# A helical minibinder against a cowpea GTE12-like protein

The starting design is an 86-residue minibinder that lays its third and fourth helices across a mostly helical surface of a GTE12-like transcription factor from Vigna unguiculata.

Target sequence, possibly a single domain: MSQKEWKKREKKRKVEDATRMDNCKRMQCWMMMKRLMVGRYAWVFKKNDLNKKIMSLRDIELKLKRLEYSKVDDFADDMRKVFSYPLGYPSKSEVHRIAREISQSFEFKWKTTKNKWILEKQNL

Starting binder: MALSEEEFQKKAKEMKEKAKEVEIGDDDSLEEIAEKYIEIIDENFENPTEKTLGVMYMMDYLDENSDEKDIDLSDYVTEELAKKLQ

Here is the predicted structure of the unmutated complex.
């Protein structure tokens, strides 16, 4: 194993440690989800509630309350599943346009938030 | 010691009943109002995980019983409690 490969494994391990779910991170995930659930575009995501096979914001709410996320990225994956349904609407539809804007805003917030968690763990 | 699900739900209901009785004065700042709700959460729950869930339930109550200005209160309460849970 080269020194370059060892350093990649060590960085991956540190990121995994920094992105393990805890109470503070759970609260921040809750806030991201809840703002969508009670925001002005909540009606876009209420359509997910009509089909039990589709991930909904309510499903994520229950998993957060039941402490079912061990890693923060599992929460983000569920959020992406929620977005995937309205993103399946015709590209010129209002539903698709709103879902695209919300998905892009979420990914920016998520990247920023994860970077803060990683930096806090490294004490930088 | 960790509460059972039934004990937690009972405490969360008691917390919500206390929240209904909070009086918001004309001179209260956003910080003063948020501290009233934070104190209720701290009084009803002892360990950090229970307090985190308590904030989630308080957020639900405030969102269900608020208008647009109360959205700022809910955000402030959540941010302040998140700082205290670190």
């Amino acid at each position: 194993m080269s020194q370059k490969e060892w350093k990649k494994r060590e960085k991956k391990r540190k990121v995994e440690d920094a992105t393990r779910m805890d109470n503070c991170k759970r609260m921040q995930c809750w806030m991201m989800m809840k703002r969508l659930m009670v925001g002005r575009y909540a009606w876009v995501f209420k359509k997910n509630d009509l089909n039990k096979k589709i991930m909904s914001l309510r499903d994520i709410e229950l998993k957060l309350k039941r402490l079912e996320y061990s890693k923060v990225d599992d929460f983000a994956d569920d959020m992406r599943k929620v977005f995937s349904y309205p993103l399946g609407y015709p590209s010129k539809s209002e539903v698709h346009r709103i879902a695209r804007e919300i998905s892009q805003s979420f990914e920016f917030k998520w990247k920023t938030t994860k970077n803060k968690w990683i930096l806090e763990k490294q004490n930088l | 010691m960790a509460l059972s699900e039934e004990e937690f739900q009972k405490k969360a209901k008691e917390m919500k009943e206390k929240a209904k009785e909070v009086e918001i004065g004309d001179d209260d700042s956003l910080e003063e109002i948020a501290e009233k709700y934070i104190e209720i959460i701290d009084e009803n729950f002892e360990n950090p995980t229970e307090k985190t869930l308590g904030v989630m339930y308080m957020m639900d109550y405030l969102d269900e019983n608020s208008d647009e200005k109360d959205i700022d209160l809910s955000d402030y309460v959540t941010e302040e409690l998140a700082k205290k849970l670190q």

On binder helix 3, T49 hydrogen-bonds to target N23 and touches L67, T52 and V55 meet target M27, and M56 lies against target R26 and W30. Binder L53 and Y57 flank target K65, while binder D60 forms salt bridges with target K34 and K65, close to the like-charged E61. On helix 4, D75 pairs with target R35, and T78 rests on target M27 and M31.

Structures and binding changes here are all computed, with nothing measured. Each variant is built on and compared with the template, the best design up to that point.

## Helix 3 beside target W30

With M56->L, predicted binding is far weaker. The methionine lay along target R26 and W30, whereas the leucine variant cannot be placed reliably on the target. Leucine is similarly hydrophobic, so its shorter, branched shape is the likely difficulty.

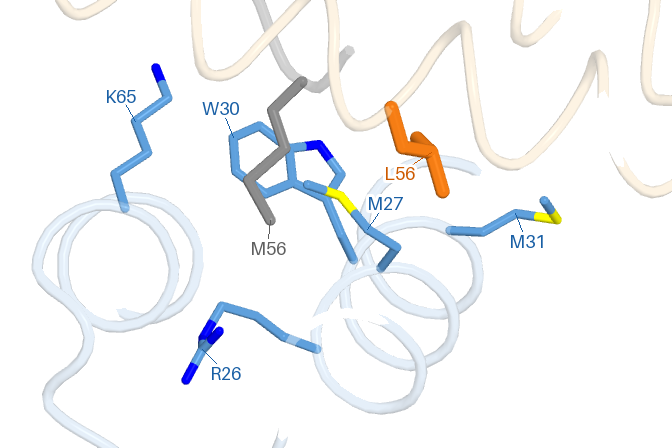
Binder M56->L near target R26, M27, W30, M31 and K65, with the old side chain gray, the new one orange and the target blue. Only one of the repeated predictions is pictured each time, with dashes for its possible hydrogen bonds; only those that persist from model to model count as bonds in the text.

M56->F is predicted to bind far more tightly. The ring keeps target R26 and W30 and also reaches M27, L64 and K65. A broad, flat hydrophobe seems to suit this patch, where a tryptophan, aliphatic residues and the carbon stems of basic side chains come together. This becomes the template.

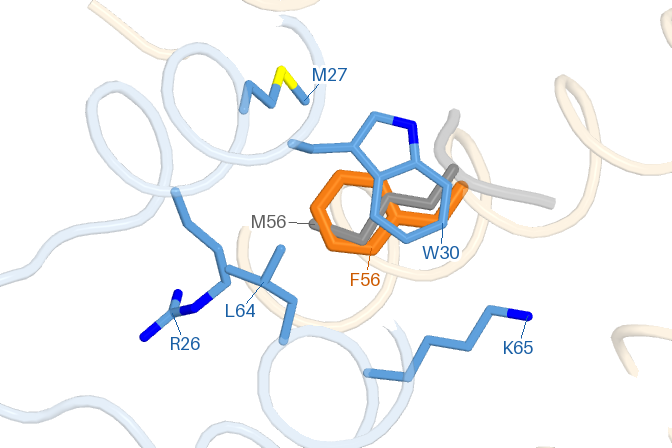
Binder M56->F with target R26, M27, W30, L64 and K65.

## The start of helix 4

D70->F/I71->L comes out ahead in the prediction. Neither original residue had a steady partner; now F70 leans on target K34 and V38, and L71 on target R35 and V38. Binder D63 also gains a salt bridge to target K34, and binder S74 meets target M31. The pair plausibly extends the nonpolar interface toward V38, though their shares cannot be separated. Both edits are kept.

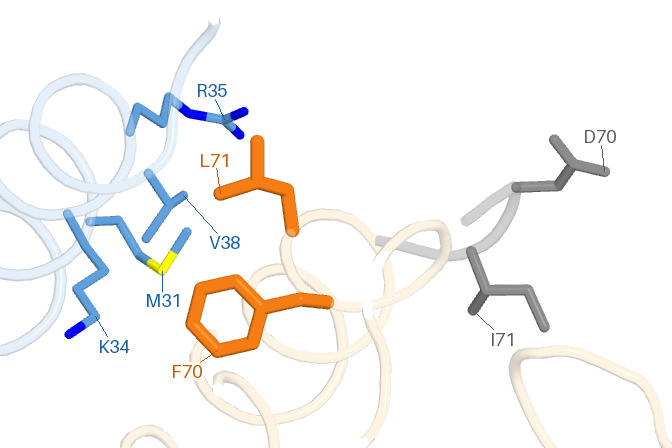
Binder D70->F/I71->L with target M31, K34, R35 and V38, the old binder laid onto the new pose.

## Position 56 and helix 4

F56->Y brings a large predicted loss. Phenylalanine sat among target R26, M27, W30, L64 and K65, but the tyrosine complex has no dependable arrangement. The only addition is a hydroxyl, which suggests that the ring's tip lacks room or a partner for a polar group.

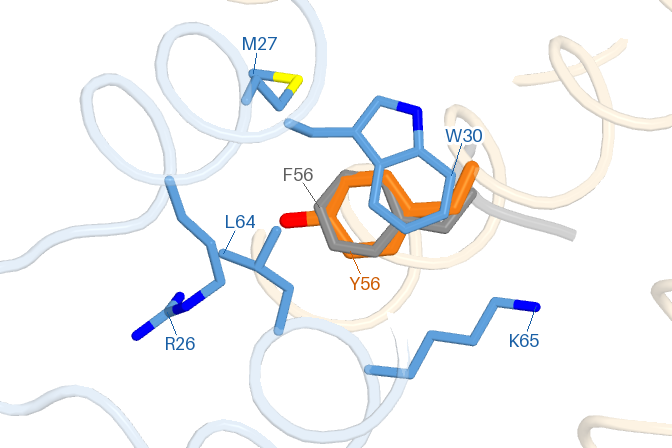
Binder F56->Y with target R26, M27, W30, L64 and K65.

F56->H/S74->A also falls far behind in the prediction. The variant has no well-defined position on the target, so neither the ring's former contacts nor those of binder S74 with target M31 can be followed. Histidine is smaller and more polar than phenylalanine and is the likelier cause, though the edits are not separated here.

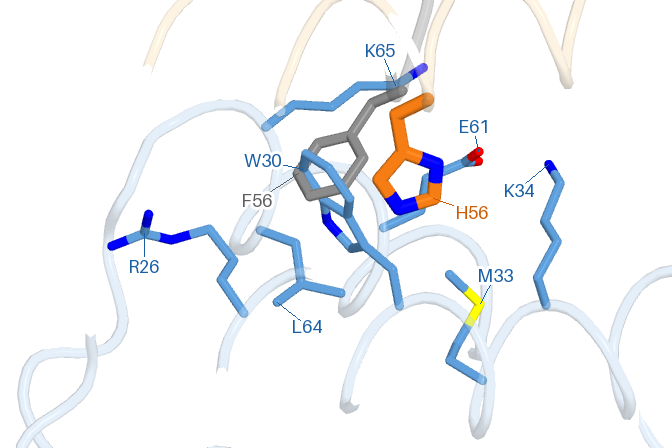
Binder F56->H with target R26, W30, M33, K34, E61, L64 and K65.

For F56->M/L71->I, which restores two starting residues, predicted binding is much weaker. Methionine holds target R26, W30 and K65 but gives up M27 and L64. Isoleucine leaves target R35 and only grazes V38. Binder D63 picks up a packing contact with target K34, apparently too little to offset the thinner coverage at both sites.

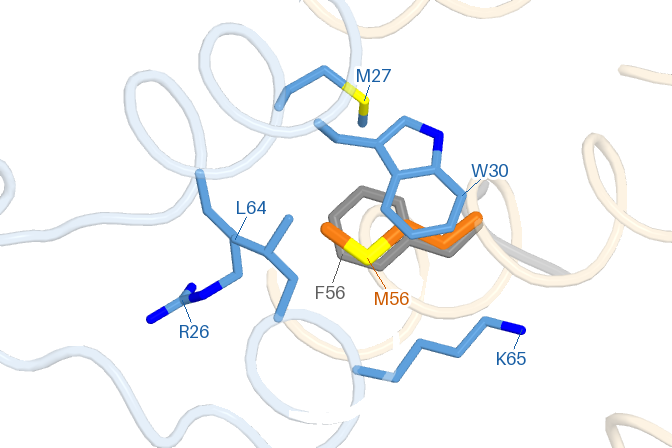
Binder F56->M with target R26, M27, W30, L64 and K65.

## Binder loops and the face toward target M27 and M31

D67->F/S74->A is predicted to boost binding. Loop position 67 has no steady target contact before or after. Alanine at 74 meets target M31 as serine did, and binder T78 now touches target W30. Alanine favors helices and may be a better neighbor for methionine, but the loop edit could contribute indirectly. Both enter the template.

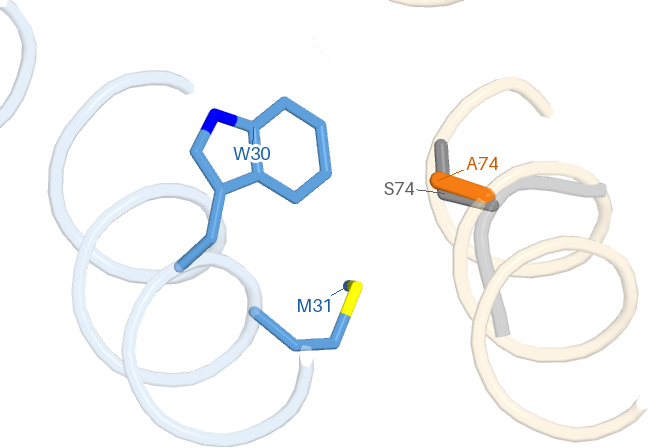
Binder S74->A with target W30 and M31.

Predicted binding is weaker with D28->F/S29->T. These binder loop positions make no lasting contact with the target in either form, so the contacts do not explain the loss.

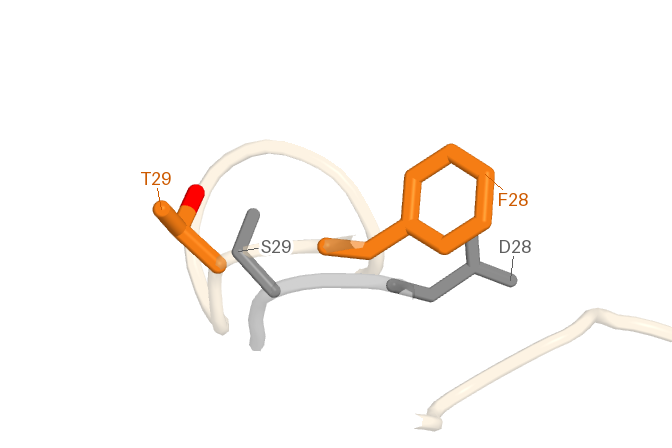
Binder D28->F/S29->T, with no target residue close enough to be drawn.

T52->V/D72->E comes out behind in the prediction. Valine meets target N23 and M27 just as threonine did, and position 72 stays out of steady contact. Binder L81 settles against target M27, while binder T78 loses target W30. Threonine's hydroxyl may suit the polar N23 better, but these small shifts identify no clear cause.

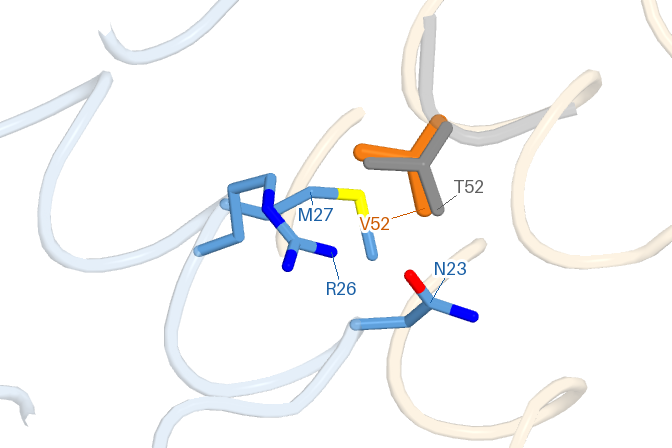
Binder T52->V with target N23, R26 and M27.

## The lysine-facing edge and helix 4

D60->W/L81->I is predicted to diminish binding sharply. Binder D60 bridged target K34 and K65, and L81 only brushed target M27; the new complex is too uncertain to assign contacts. Replacing a carboxylate between two lysines with a bulky neutral ring is the probable problem, even though it removes the like charge near target E61. The isoleucine's share is unknown.

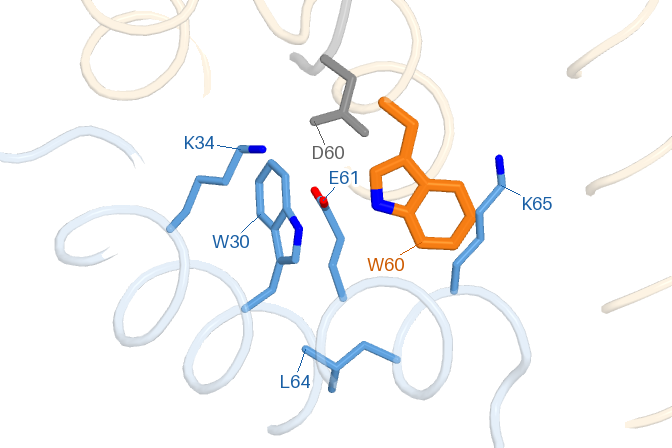
Binder D60->W with target W30, K34, E61, L64 and K65.

L71->V/T78->N gives a predicted loss. The shorter valine keeps target R35 but no longer reaches V38. Asparagine keeps target M27 and trades W30 for M31, putting a polar amide between methionines. Binder L81 gains target M27, and binder A82 loses target C24. Either edit could plausibly loosen the fit of helix 4.

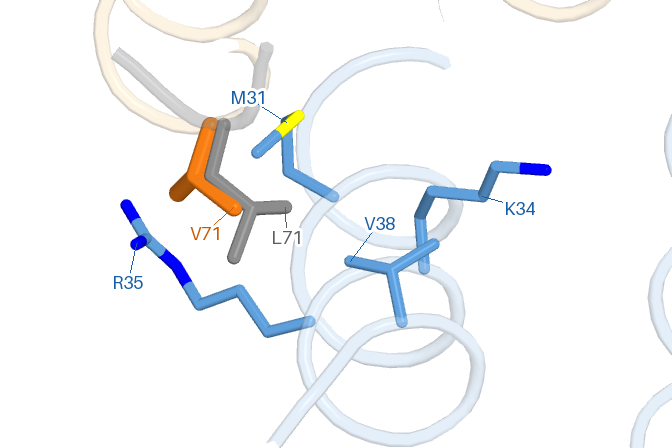
Binder L71->V with target M31, K34, R35 and V38.

## The W30 patch and its surroundings

F45->L/F56->M is predicted to bind far more weakly. Loop position 45 has no steady target partner either way, while methionine again covers target R26, W30 and K65 without M27 or L64. Binder L53 gains target L67 and binder L81 gains target M27, but these seem a poor substitute for the ring.

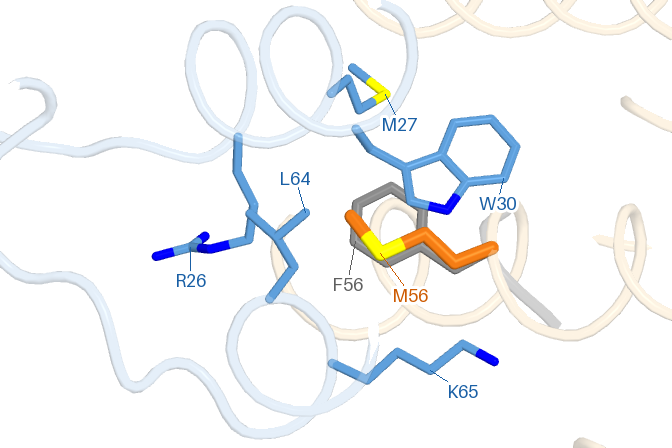
Binder F56->M with target R26, M27, W30, L64 and K65.

With F56->T/F70->W, the predicted loss is again large. The phenylalanines covered the target's W30 patch and its K34 and V38, respectively; without them no trustworthy complex emerges. Threonine is probably too small and polar for position 56, which leaves tryptophan at 70 impossible to judge.

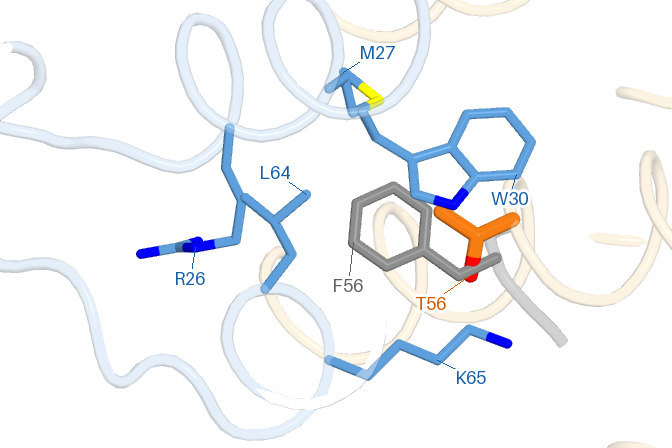
Binder F56->T with target R26, M27, W30, L64 and K65.

F56->Y/Y57->L lands far behind in the prediction. Both original rings touched target K65, and the variant's placement is unresolved. Tyrosine at 56 did much the same alone, so all this shows of leucine at 57 is that it provides no rescue.

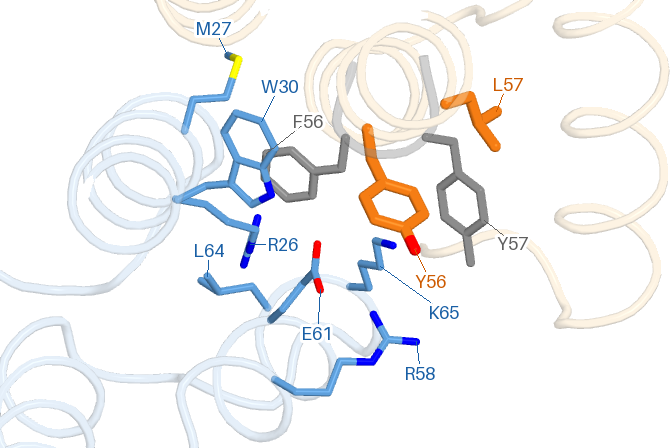
Binder F56->Y/Y57->L with target R26, M27, W30, R58, E61, L64 and K65, the variant laid onto the earlier design's pose.

Predicted binding is weaker for F56->M/Q86->K. Methionine once more misses target M27 and L64, and the terminal lysine touches target C24 as glutamine did. The drop is smaller than in the other returns to methionine, but the contacts do not say why, and lysine is not tested alone.

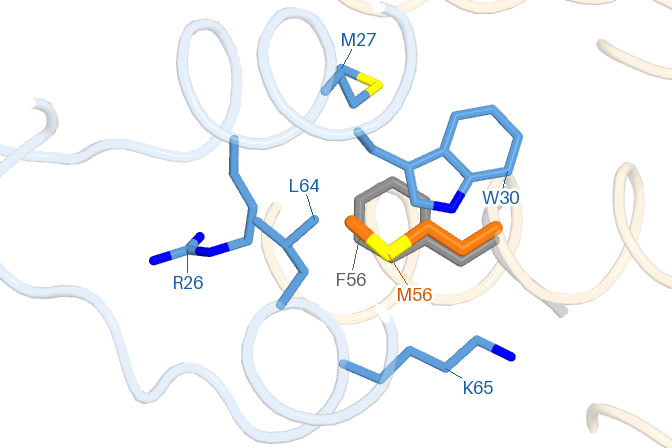
Binder F56->M with target R26, M27, W30, L64 and K65.

## Helix 4 along target M27 to V38

L71->H/L81->F is predicted to bind more weakly. Histidine stays against target R35 but loses V38, while phenylalanine makes fuller contact with target M27 than leucine did. Like isoleucine and valine, histidine covers less of this site than leucine, a plausible cause, although each of those edits came with a second one.

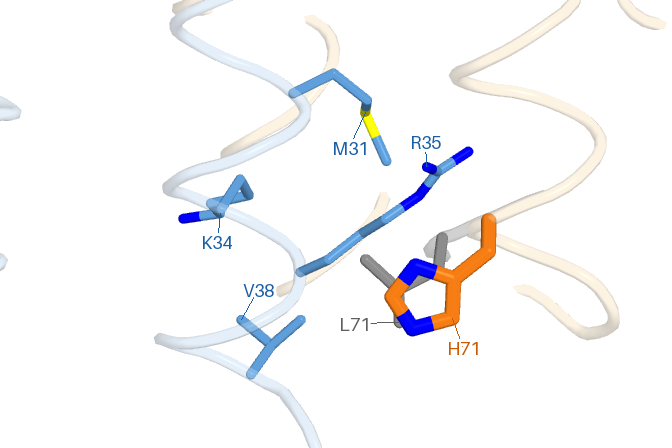
Binder L71->H with target M31, K34, R35 and V38.

D63->F/A74->F produces a large predicted loss. Position 63 exchanges its salt bridge to target K34 for contact with V38. Position 74, which met only target M31, now also presses on W30, K34 and R35, and binder M1 and V77 gain target L67 and M31, respectively. However, binder T52 loses target M27, binder F56 loses target L64, and binder L71 loses target R35. The ring at 74 may wedge the surfaces out of register, and the missing salt bridge may add to the cost.

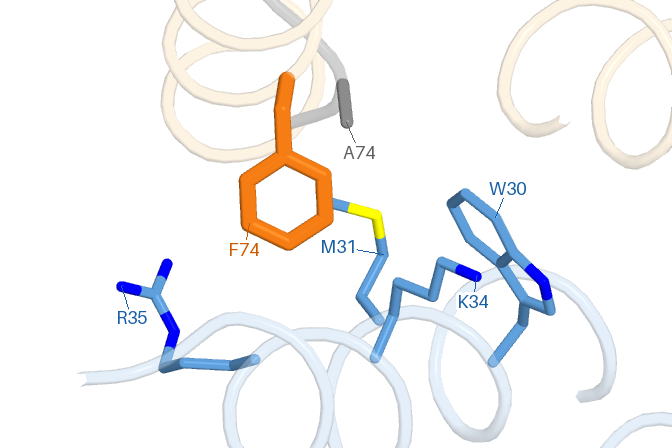
Binder A74->F with target W30, M31, K34 and R35.

## What this target wants

The best design carries M56->F/D67->F/D70->F/I71->L/S74->A. Its modelled interface is confident, and its predicted binding is far stronger than that of the starting design.

Final binder: MALSEEEFQKKAKEMKEKAKEVEIGDDDSLEEIAEKYIEIIDENFENPTEKTLGVFYMMDYLDENSFEKFLDLADYVTEELAKKLQ

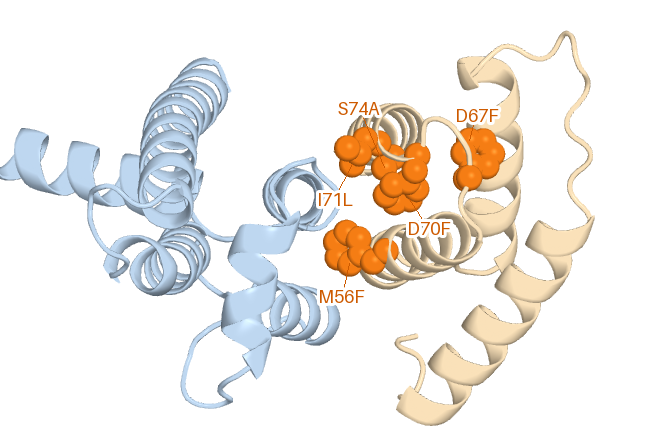
The final complex, with the target pale blue, the binder pale orange and side chains that differ from the start as orange spheres.

Above all, the predictions favor phenylalanine at binder position 56, spanning target R26, M27, W30, L64 and K65. Methionine covers less, and every variant with leucine, tyrosine, histidine or threonine there lacks a reliable placement.

From paired edits, and so less certainly, they favor hydrophobes that reach target V38, namely F70 and L71 on the binder, and a small residue such as alanine at 74 against target M31. They also favor retaining binder D60 and D63 opposite the target's lysines, and binder T52 and T78 beside target M27. Binder T49 and D75 provide a hydrogen bond to target N23 and a salt bridge to target R35, but neither is varied, and binder F67 has no evident interface role.

The predictions argue against polar groups at binder position 56, bulk at 74, and trading salt-bridging aspartates for aromatic rings. Added hydrophobic contact appears useful where it extends the interface while leaving the fit around target W30 intact.